Engineer: How does an antibody grip a site that mixes acidic side chains, amides, histidines and hydrophobic patches across helices and loops? That is the problem this CHY-type domain-containing protein poses.

The target sequence is: MKLFLFQGKKIEKKRSEKSVIVKGLDLDIHTRCRHYAAQRDIIAIKFKCCDTYFACFECHEEIADHPSLVWNKEERNTTAVLCGSCSHQLTIQEYMDSKNYCPKCHSAFNPGCQNHYHLYFGS

The starting Fv is: VH: EVQLVQSGAEVKKPGSSVKVSCKASGGTFSKSVFSWVRQAPGQGLEWMGAIIVINGYTNYAQKFQGRVTITADESTSTAYMELSSLRSEDTAVYYCARGGTGTFALEYWGQGTLVTVSS VL: NFMLTQPHSVSESPGKTVTISCTRSSGKIRRKLLQWYQQRPGSAPTTVIYEASKRPSGVPDRFSGSIDSSSNSASLTISGLKTEDEADYYCQSIDLGSDIYIFGGGTKLTVL

Co-folded model of the target and the binder:
């Protein structure tokens, strides 16, 4: 799987193979962004409103021309979380059950994101 | 209904530590995020830090980093805040607060604990 | 981190309308991240507005909130002022990247 990093103001896309586009401001190769640059800030979230991965809520609100929509509880089997370390994609439920580690590469996720779940995922 | 009851007022000497407790009743303690907020006499509200009970993650305002420790005990449904190396400017009312479900609002507040630091 | 700036004090007569502003210094002010609290003397704060414009149960509808994107500010509006509205009012937001909760400096409302 290849990640295509879109820096804020323009779209980057790929051509010939399956790819995942992650949008954000000041993105690094592990999908850290201007707003979340710590070692464990390596997840990207797919937003329901546009079916697009962003590095964080603030990146979506700054780049998108529409308000965010929250995945509801019945949609938790949707693939909507990406590990920026290994590009493995998780369902919302798999992410919530991960105990803040990637199930494929074992990289650590930021446990503080649990206080932010309601920005992305419904209760 | 959620209630937060804090420990009583304390008088401390400079250089010592204080540990304030916040006993929660109602709601689900393990699913809670607890914040500590202080207010010096005649001053505004100042956020100190928070704990996510279920995973133990703590985050502190930079001003208090290295001096504050926030903990939670699920068996007693009690959150704690410990502030070390006390100075006279740490004299304040210390509040615990619990966030509401699905929002960043601090919906439930304890009654406050006055900590006085004097020589 | 950003700052939230409020006027130090405002005053108005009973029955009138007052507006308290809250201006964010950097980054965009976000509806989902913005709350208002009332604190009467000797009491803990209580929430009067959350998510910029929503009222908790029990808060009268004469309390309302709004966002002005062009000035990067929020406003708390209290109409039909009563003497019991005399209190300190704080706006609050969160810096999501650092998980820091940020309060405005507070506004003392006097009802003359």
């Amino acid at each position: 799987m290849k990640l295509f990093l879109f820096q804020g103001k323009k779209i980057e896309k790929k051509r010939s193979e399956k790819s995942v586009i992650v949008k954000g401001l000041d993105l690094d190769i592990h999908t850290r962004c201007r707003h979340y640059a710590a070692q464990r800030d390596i997840i990207a979230i797919k937003f329901k409103c546009c079916d697009t991965y962003f590095a964080c809520f603030e990146c979506h609100e700054e780049i998108a021309d529409h308000p965010s929509l929250v995945w509801n509880k019945e949609e938790r089997n949707t693939t909507a979380v990406l590990c920026g370390s290994c590009s493995h994609q998780l369902t919302i439920q798999e992410y919530m059950d991960s105990k803040n580690y990637c199930p494929k590469c074992h990289s650590a996720f930021n446990p503080g994101c649990q206080n932010h779940y309601h920005l992305y995922f419904g209760s | 209904e959620v209630q937060l009851v804090q420990s009583g007022a304390e008088v401390k000497k400079p250089g010592s530590s204080v540990k304030v407790s916040c006993k929660a009743s109602g709601g689900t303690f393990s699913k809670s995020v607890f914040s500590w907020v202080r207010q010096a006499p005649g001053q505004g509200l100042e956020w100190m830090g928070a704990i996510i009970v279920i995973n133990g993650y703590t985050n502190y305002a930079q001003k208090f980093q290295g001096r504050v420790t926030i903990t939670a005990d699920e068996s007693t449904s009690t959150a704690y805040m410990e502030l070390s190396s006390l100075r006279s400017e740490d004299t304040a009312v210390y509040y615990c607060a619990r966030g509401g479900t699905g929002t960043f609002a601090l919906e439930y507040w304890g009654q406050g604990t006055l900590v006085t630091v004097s020589s | 981190n950003f700052m939230l700036t409020q006027p130090h004090s405002v005053s108005e007569s009973p029955g009138k309308t007052v507006t308290i502003s809250c201006t964010r210094s950097s980054g965009k002010i976000r509806r989902k991240l913005l709350q208002w609290y009332q604190q009467r003397p000797g009491s803990a704060p209580t929430t009067v507005i959350y998510e910029a414009s929503k009222r908790p149960s029990g808060v009268p509808d004469r309390f309302s909130g709004s966002i002005d994107s062009s000035s990067n500010s929020a406003s708390l509006t209290i109409s039909g002022l009563k003497t019991e509205d005399e209190a300190d009012y704080y706006c609050q937001s969160i810096d999501l990247g650092s998980d820091i909760y940020i309060f405005g400096g507070g506004t003392k409302l006097t009802v003359l």

Analyst: Every structure and binding outcome here is computed, not measured. Binder residues carry HC or LC for the heavy or light chain, and unprefixed residues are the target's. Numbering is sequential along each chain.

Engineer: Should I expect HC N55W, in CDR-H2, to boost binding?

Analyst: No, expect a steep decline. HC Asn55 hydrogen bonds to Gln114 and the backbone of Pro111. Tryptophan replaces that compact amide with a bulky ring, but the mutant cannot be placed reliably, so the cause is uncertain.

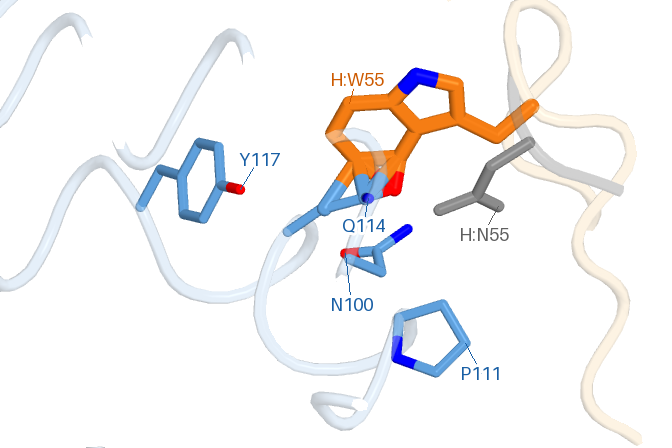
HC N55W near Pro111 and Gln114, with the old side chain gray, the new one orange and target residues blue. These views use one predicted model apiece and draw its polar contacts as dashes; a bond that most other predictions lack is treated as absent in the text.

Engineer: Does HC I52L with LC R30N disrupt association with the target?

Analyst: Yes, predicted association is weaker than at the start. HC Leu52 in CDR-H2 keeps isoleucine's packing against Gly112, Gln114 and Asn115. In CDR-L1, LC Asn30 meets Phe57 and hydrogen bonds to Glu61, but lacks arginine's salt bridge to Glu58. The lost charge may matter, though neither substitution is isolated.

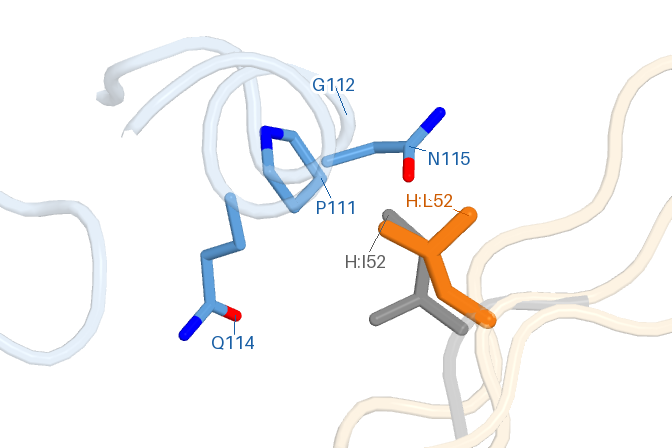
HC I52L beside Gly112, Gln114 and Asn115.

Engineer: I'm worried HC F104L with LC G97H might wreck binding. Should I be?

Analyst: Yes, binding is predicted to worsen greatly. HC Phe104 in CDR-H3 lies against Asn115, His116, His118 and Leu119, while LC Gly97 in CDR-L3 grazes His35 and Tyr36. Losing the ring or crowding the glycine's space could hurt, but there is no dependable structure to check.

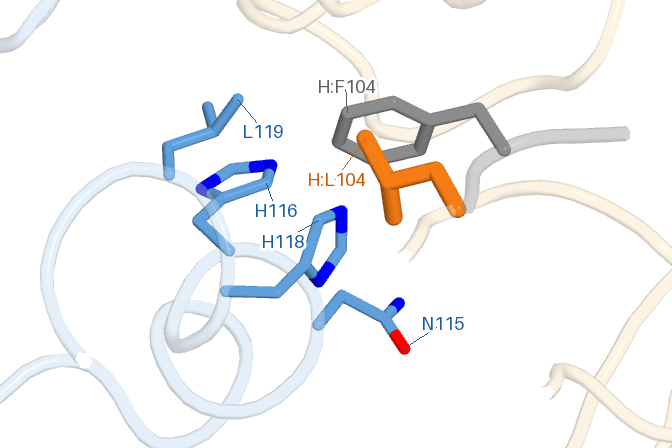
HC F104L beside Asn115, His116, His118 and Leu119.

Engineer: Should I expect a boost from HC G99K with LC L96F?

Analyst: Yes, a boost is predicted, making this the current lead. HC Lys99 in CDR-H3 reaches Asn115, where glycine has no steady contact. In CDR-L3, LC Phe96 gives up leucine's His116 contact and backbone hydrogen bond to Tyr36, but adds packing against Cys56 and Glu58. Either larger side chain may fill space better.

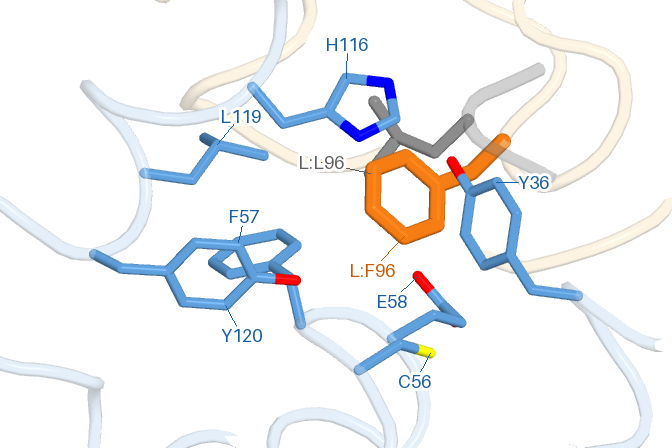
LC L96F among Tyr36, Cys56, Phe57, Glu58 and Leu119.

Engineer: Does adding HC T103H and LC S98G disrupt association?

Analyst: No, modelled association improves, and both join the current lead. HC His103 in CDR-H3 only brushes His118, as threonine does. LC Gly98 now grazes Tyr36, and neighboring LC Gly97 gains a backbone-to-backbone hydrogen bond with His35. LC Phe96 trades Phe57 and Leu119 for His35, and LC Asp99 hydrogen bonds to Asn115. Glycine's flexibility may let CDR-L3 resettle, though the credit cannot be divided.

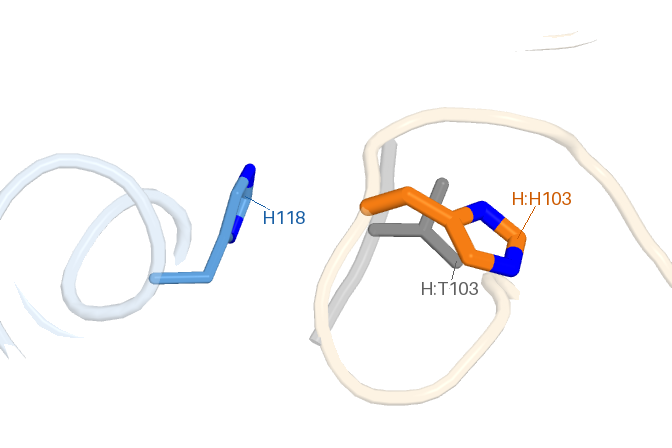
HC T103H beside His118.

Engineer: Should I worry that HC I52M with LC F96R might wreck binding?

Analyst: Yes, predicted binding falls far below the current lead's. HC Met52 keeps isoleucine's partners. LC Arg96 retains His35 and Tyr36 but loses Glu58, despite their opposite charges, and LC Asp99 loses its bond to Asn115. Flexible chains may fit less snugly at either position.

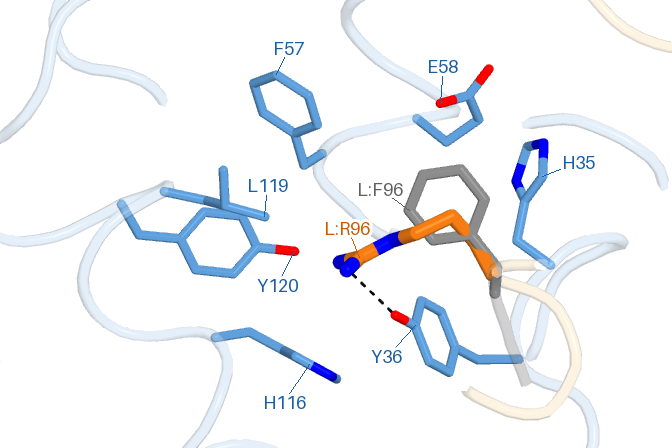
LC F96R near His35, Tyr36 and Glu58.

Engineer: Should I expect HC V33I, in CDR-H1, to boost binding?

Analyst: Yes, a gain is expected, and the current lead takes it on. Valine skims Asn115, while isoleucine skims Gln114 too. HC Phe104 and LC Asp99 both gain packing against Asn115, so the extra carbon may help its neighbors settle.

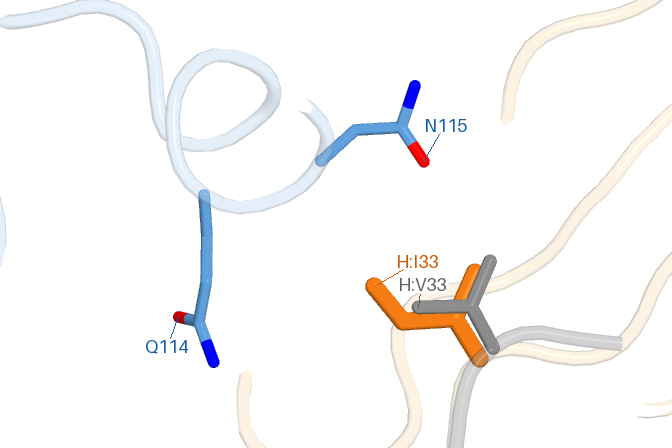
HC V33I beside Gln114 and Asn115.

Engineer: Does HC Y57M disrupt association?

Analyst: Yes, severely, by prediction. HC Tyr57 in CDR-H2 rests on Pro111 and Gly112. Proline and exposed backbone plausibly suit a flat ring better than a flexible thioether, although the mutant's placement is unresolved.

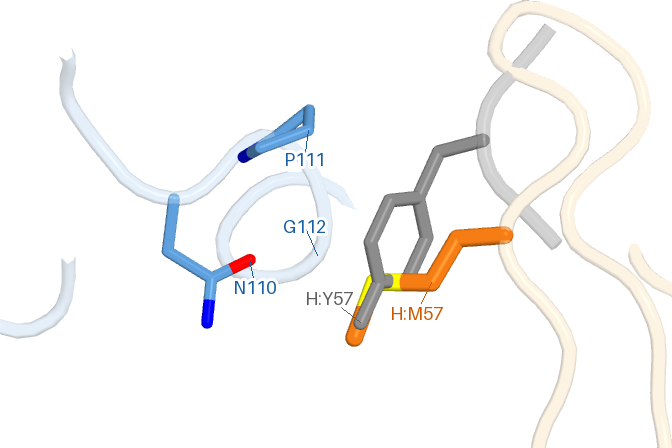
HC Y57M near Asn110, Pro111 and Gly112.

Engineer: I'm worried about HC I33Y with LC R30H. Should I be?

Analyst: Yes, binding is predicted to drop sharply, and no trustworthy pose emerges. Tyrosine may crowd the space by Gln114 and Asn115, while a short, mostly neutral histidine is unlikely to replace LC Arg30's salt bridge to Glu58.

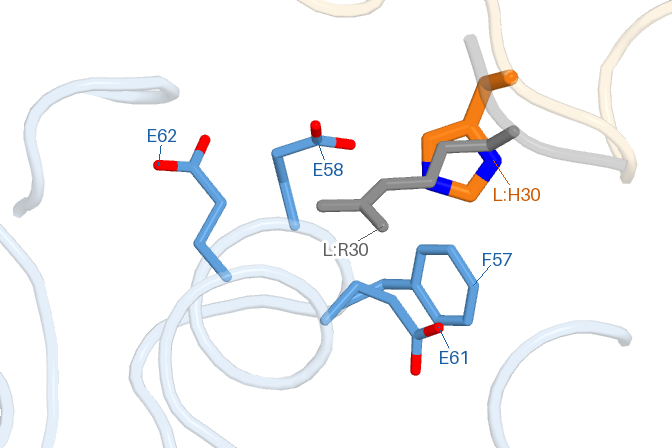
LC R30H near Glu58, Glu61 and Glu62.

Engineer: Should I expect HC T101P with LC F96L to strengthen binding?

Analyst: No, expect a decline. Proline in CDR-H3 loses threonine's faint touch on Ser123. LC Leu96 regains its backbone bond to Tyr36 but leaves His35 and Glu58, and LC Gly97 loses its bond to His35. That looser hold is a plausible cause, though proline could also constrain its loop.

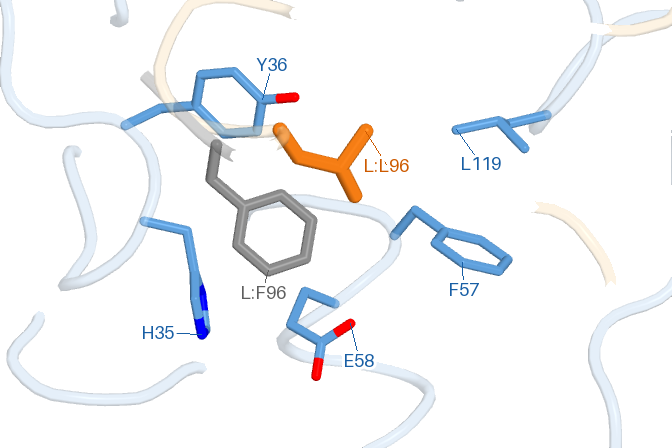
LC F96L near His35, Tyr36 and Glu58.

Engineer: Does HC N55W with HC T101E disrupt association?

Analyst: No, predicted association is about the same, so the current lead stays. HC Trp55 trades the Pro111 backbone bond for packing against the target's Lys99, Asn100 and Pro111, plus a hydrogen bond to Gln114. HC Glu101 has no steady partner. Tryptophan fares badly in the starting design, so its effect seems to depend on the other substitutions present.

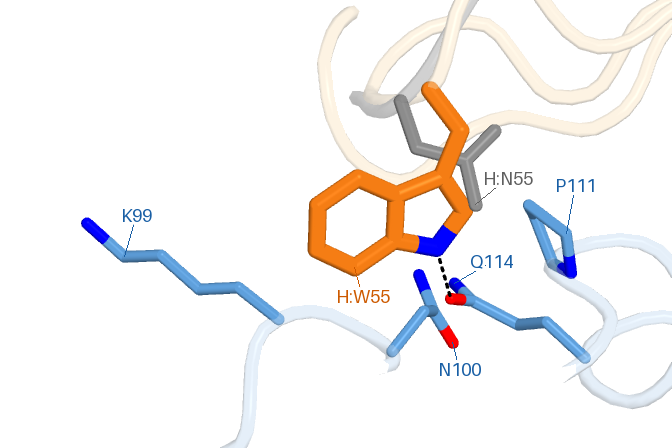
HC N55W beside target Lys99, Asn100, Pro111 and Gln114.

Engineer: Might HC I33K with HC K99W wreck binding?

Analyst: Yes, computed binding is much worse. HC Lys33 gains a hydrogen bond to the Gln114 backbone, and HC Trp99 still meets Asn115, so local contacts explain little. The harm may be indirect, as LC Phe96 loses His35 and LC Lys32 loses Phe57.

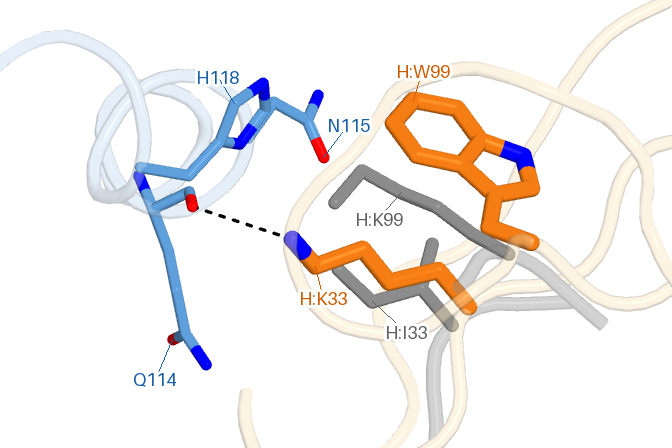
HC I33K and HC K99W near Gln114, Asn115 and His118.

Engineer: Should I expect LC R30K to boost binding?

Analyst: No, expect a large decline. Lysine keeps the Glu58 salt bridge but loses arginine's packing against Glu61. HC Phe104 also slips off Asn115, and LC Phe96 off His35. Charge alone appears insufficient, and arginine's reach and broad guanidinium group probably matter.

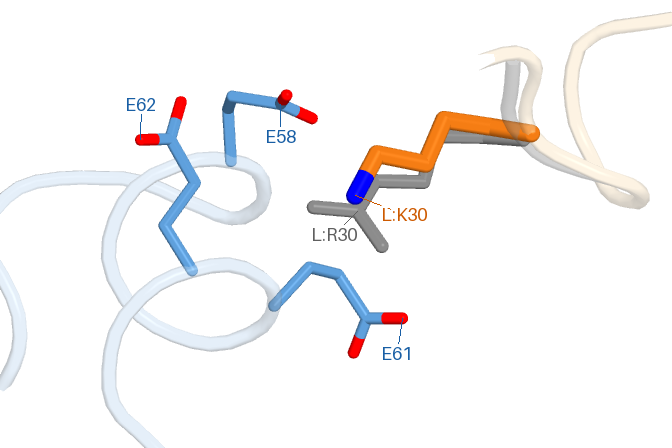
LC R30K beside Glu58, Glu61 and Glu62.

Engineer: Does LC L34V disrupt association?

Analyst: No, association is predicted to be essentially unaffected. Neither side chain at this CDR-L1 position steadily touches the target, which probably explains the tolerance. The current lead keeps leucine.

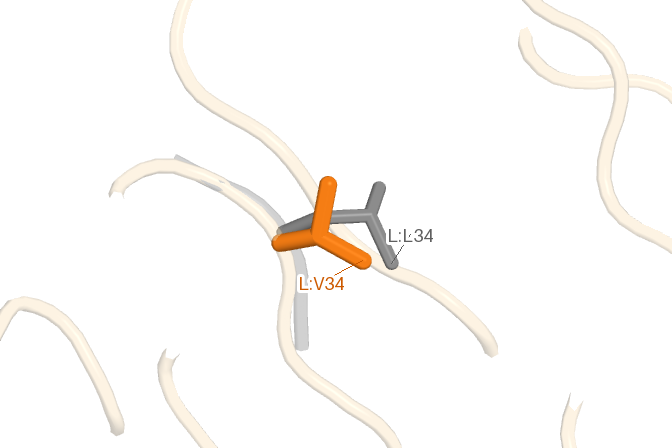
LC L34V, with no target residue close enough to draw.

Engineer: I'm worried HC H103T with HC F104W might wreck binding. Should I be?

Analyst: Yes, predicted binding is far weaker. HC Thr103 still grazes His118, and HC Trp104 keeps phenylalanine's partners while adding a hydrogen bond to His118. However, LC Phe96 shifts away from His35 and LC Lys32 leaves Phe57. The larger ring may disturb the overall fit, though its effect is not isolated.

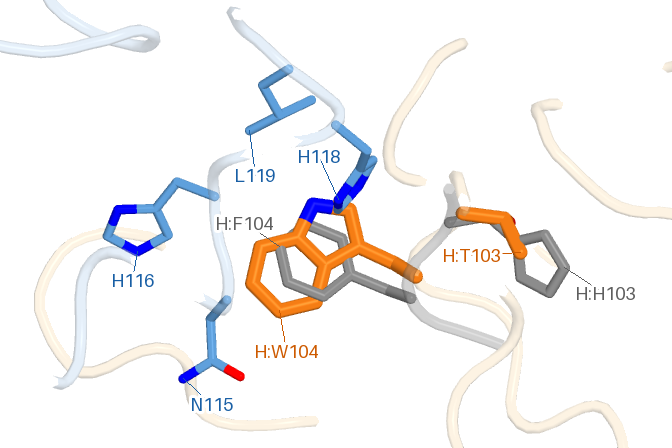
HC F104W and HC H103T near Asn115, His116, His118 and Leu119.

Engineer: Should I expect a boost from HC H103T with LC F96L?

Analyst: No, expect weaker binding. The light touch on His118 persists, while leucine again exchanges His35 and Glu58 packing for a backbone bond to Tyr36. Both mutants restoring leucine decline, which suggests a preference for phenylalanine, although each carries another substitution.

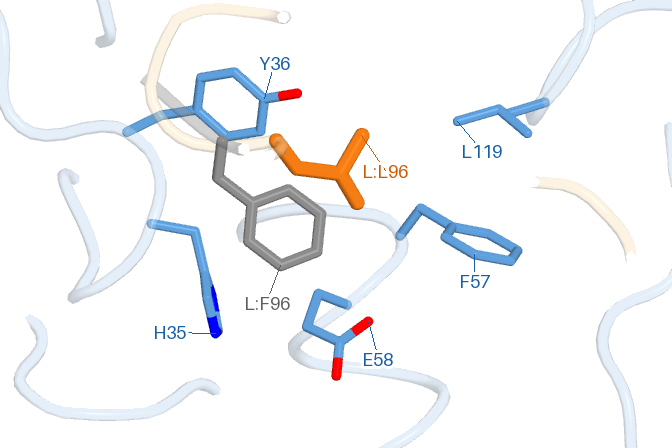
LC F96L among His35, Tyr36, Phe57 and Glu58.

Engineer: Does HC F104Q with LC K32W disrupt association?

Analyst: Yes, heavy disruption is predicted, with no reliable structure to explain it. Glutamine removes the ring lying against His116, His118 and Leu119, and tryptophan may be too bulky where LC Lys32 in CDR-L1 meets Phe57 and Leu119.

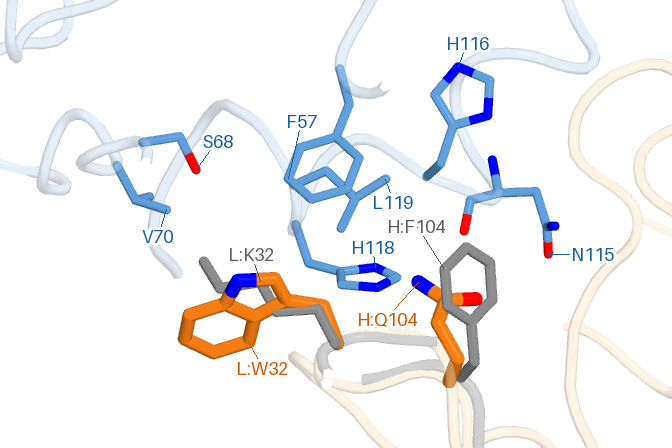
HC F104Q and LC K32W laid onto the earlier design's pose, near Phe57, His116, His118 and Leu119.

Engineer: Which design comes out best, and what does this target want?

Analyst: The current lead, with HC V33I, HC G99K, HC T103H, LC L96F and LC S98G, is predicted to bind far better than the start.

Its sequence is: VH: EVQLVQSGAEVKKPGSSVKVSCKASGGTFSKSIFSWVRQAPGQGLEWMGAIIVINGYTNYAQKFQGRVTITADESTSTAYMELSSLRSEDTAVYYCARKGTGHFALEYWGQGTLVTVSS VL: NFMLTQPHSVSESPGKTVTISCTRSSGKIRRKLLQWYQQRPGSAPTTVIYEASKRPSGVPDRFSGSIDSSSNSASLTISGLKTEDEADYYCQSIDFGGDIYIFGGGTKLTVL

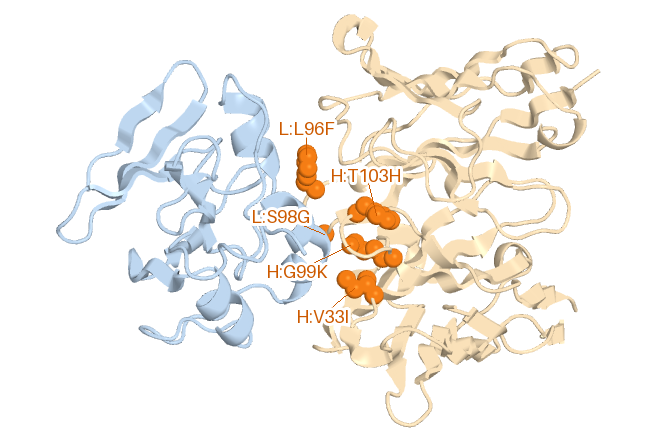
The final complex, with the target pale blue, the binder pale orange and side chains that differ from the start as orange spheres.

Analyst: The predictions favor aromatic packing: HC Tyr57 on Pro111 and Gly112, HC Phe104 on the helical stretch from Asn115 to Leu119, and LC Phe96 on His35, Tyr36 and Glu58. At Glu58 and Glu61 they favor LC Arg30 specifically. Around Asn115, they support aliphatic HC Ile33 and HC Ile52, long HC Lys99 and hydrogen-bonding LC Asp99. HC Asn55 and LC Gly97 bond to target backbone, and LC Lys32 lies against Phe57 and Leu119.

They argue against removing those rings, replacing LC Arg30 even with lysine, or going bulkier than HC Ile33 or HC Phe104, though much of that evidence comes from paired substitutions. A new hydrogen bond is no assurance of better predicted binding when packing shifts elsewhere.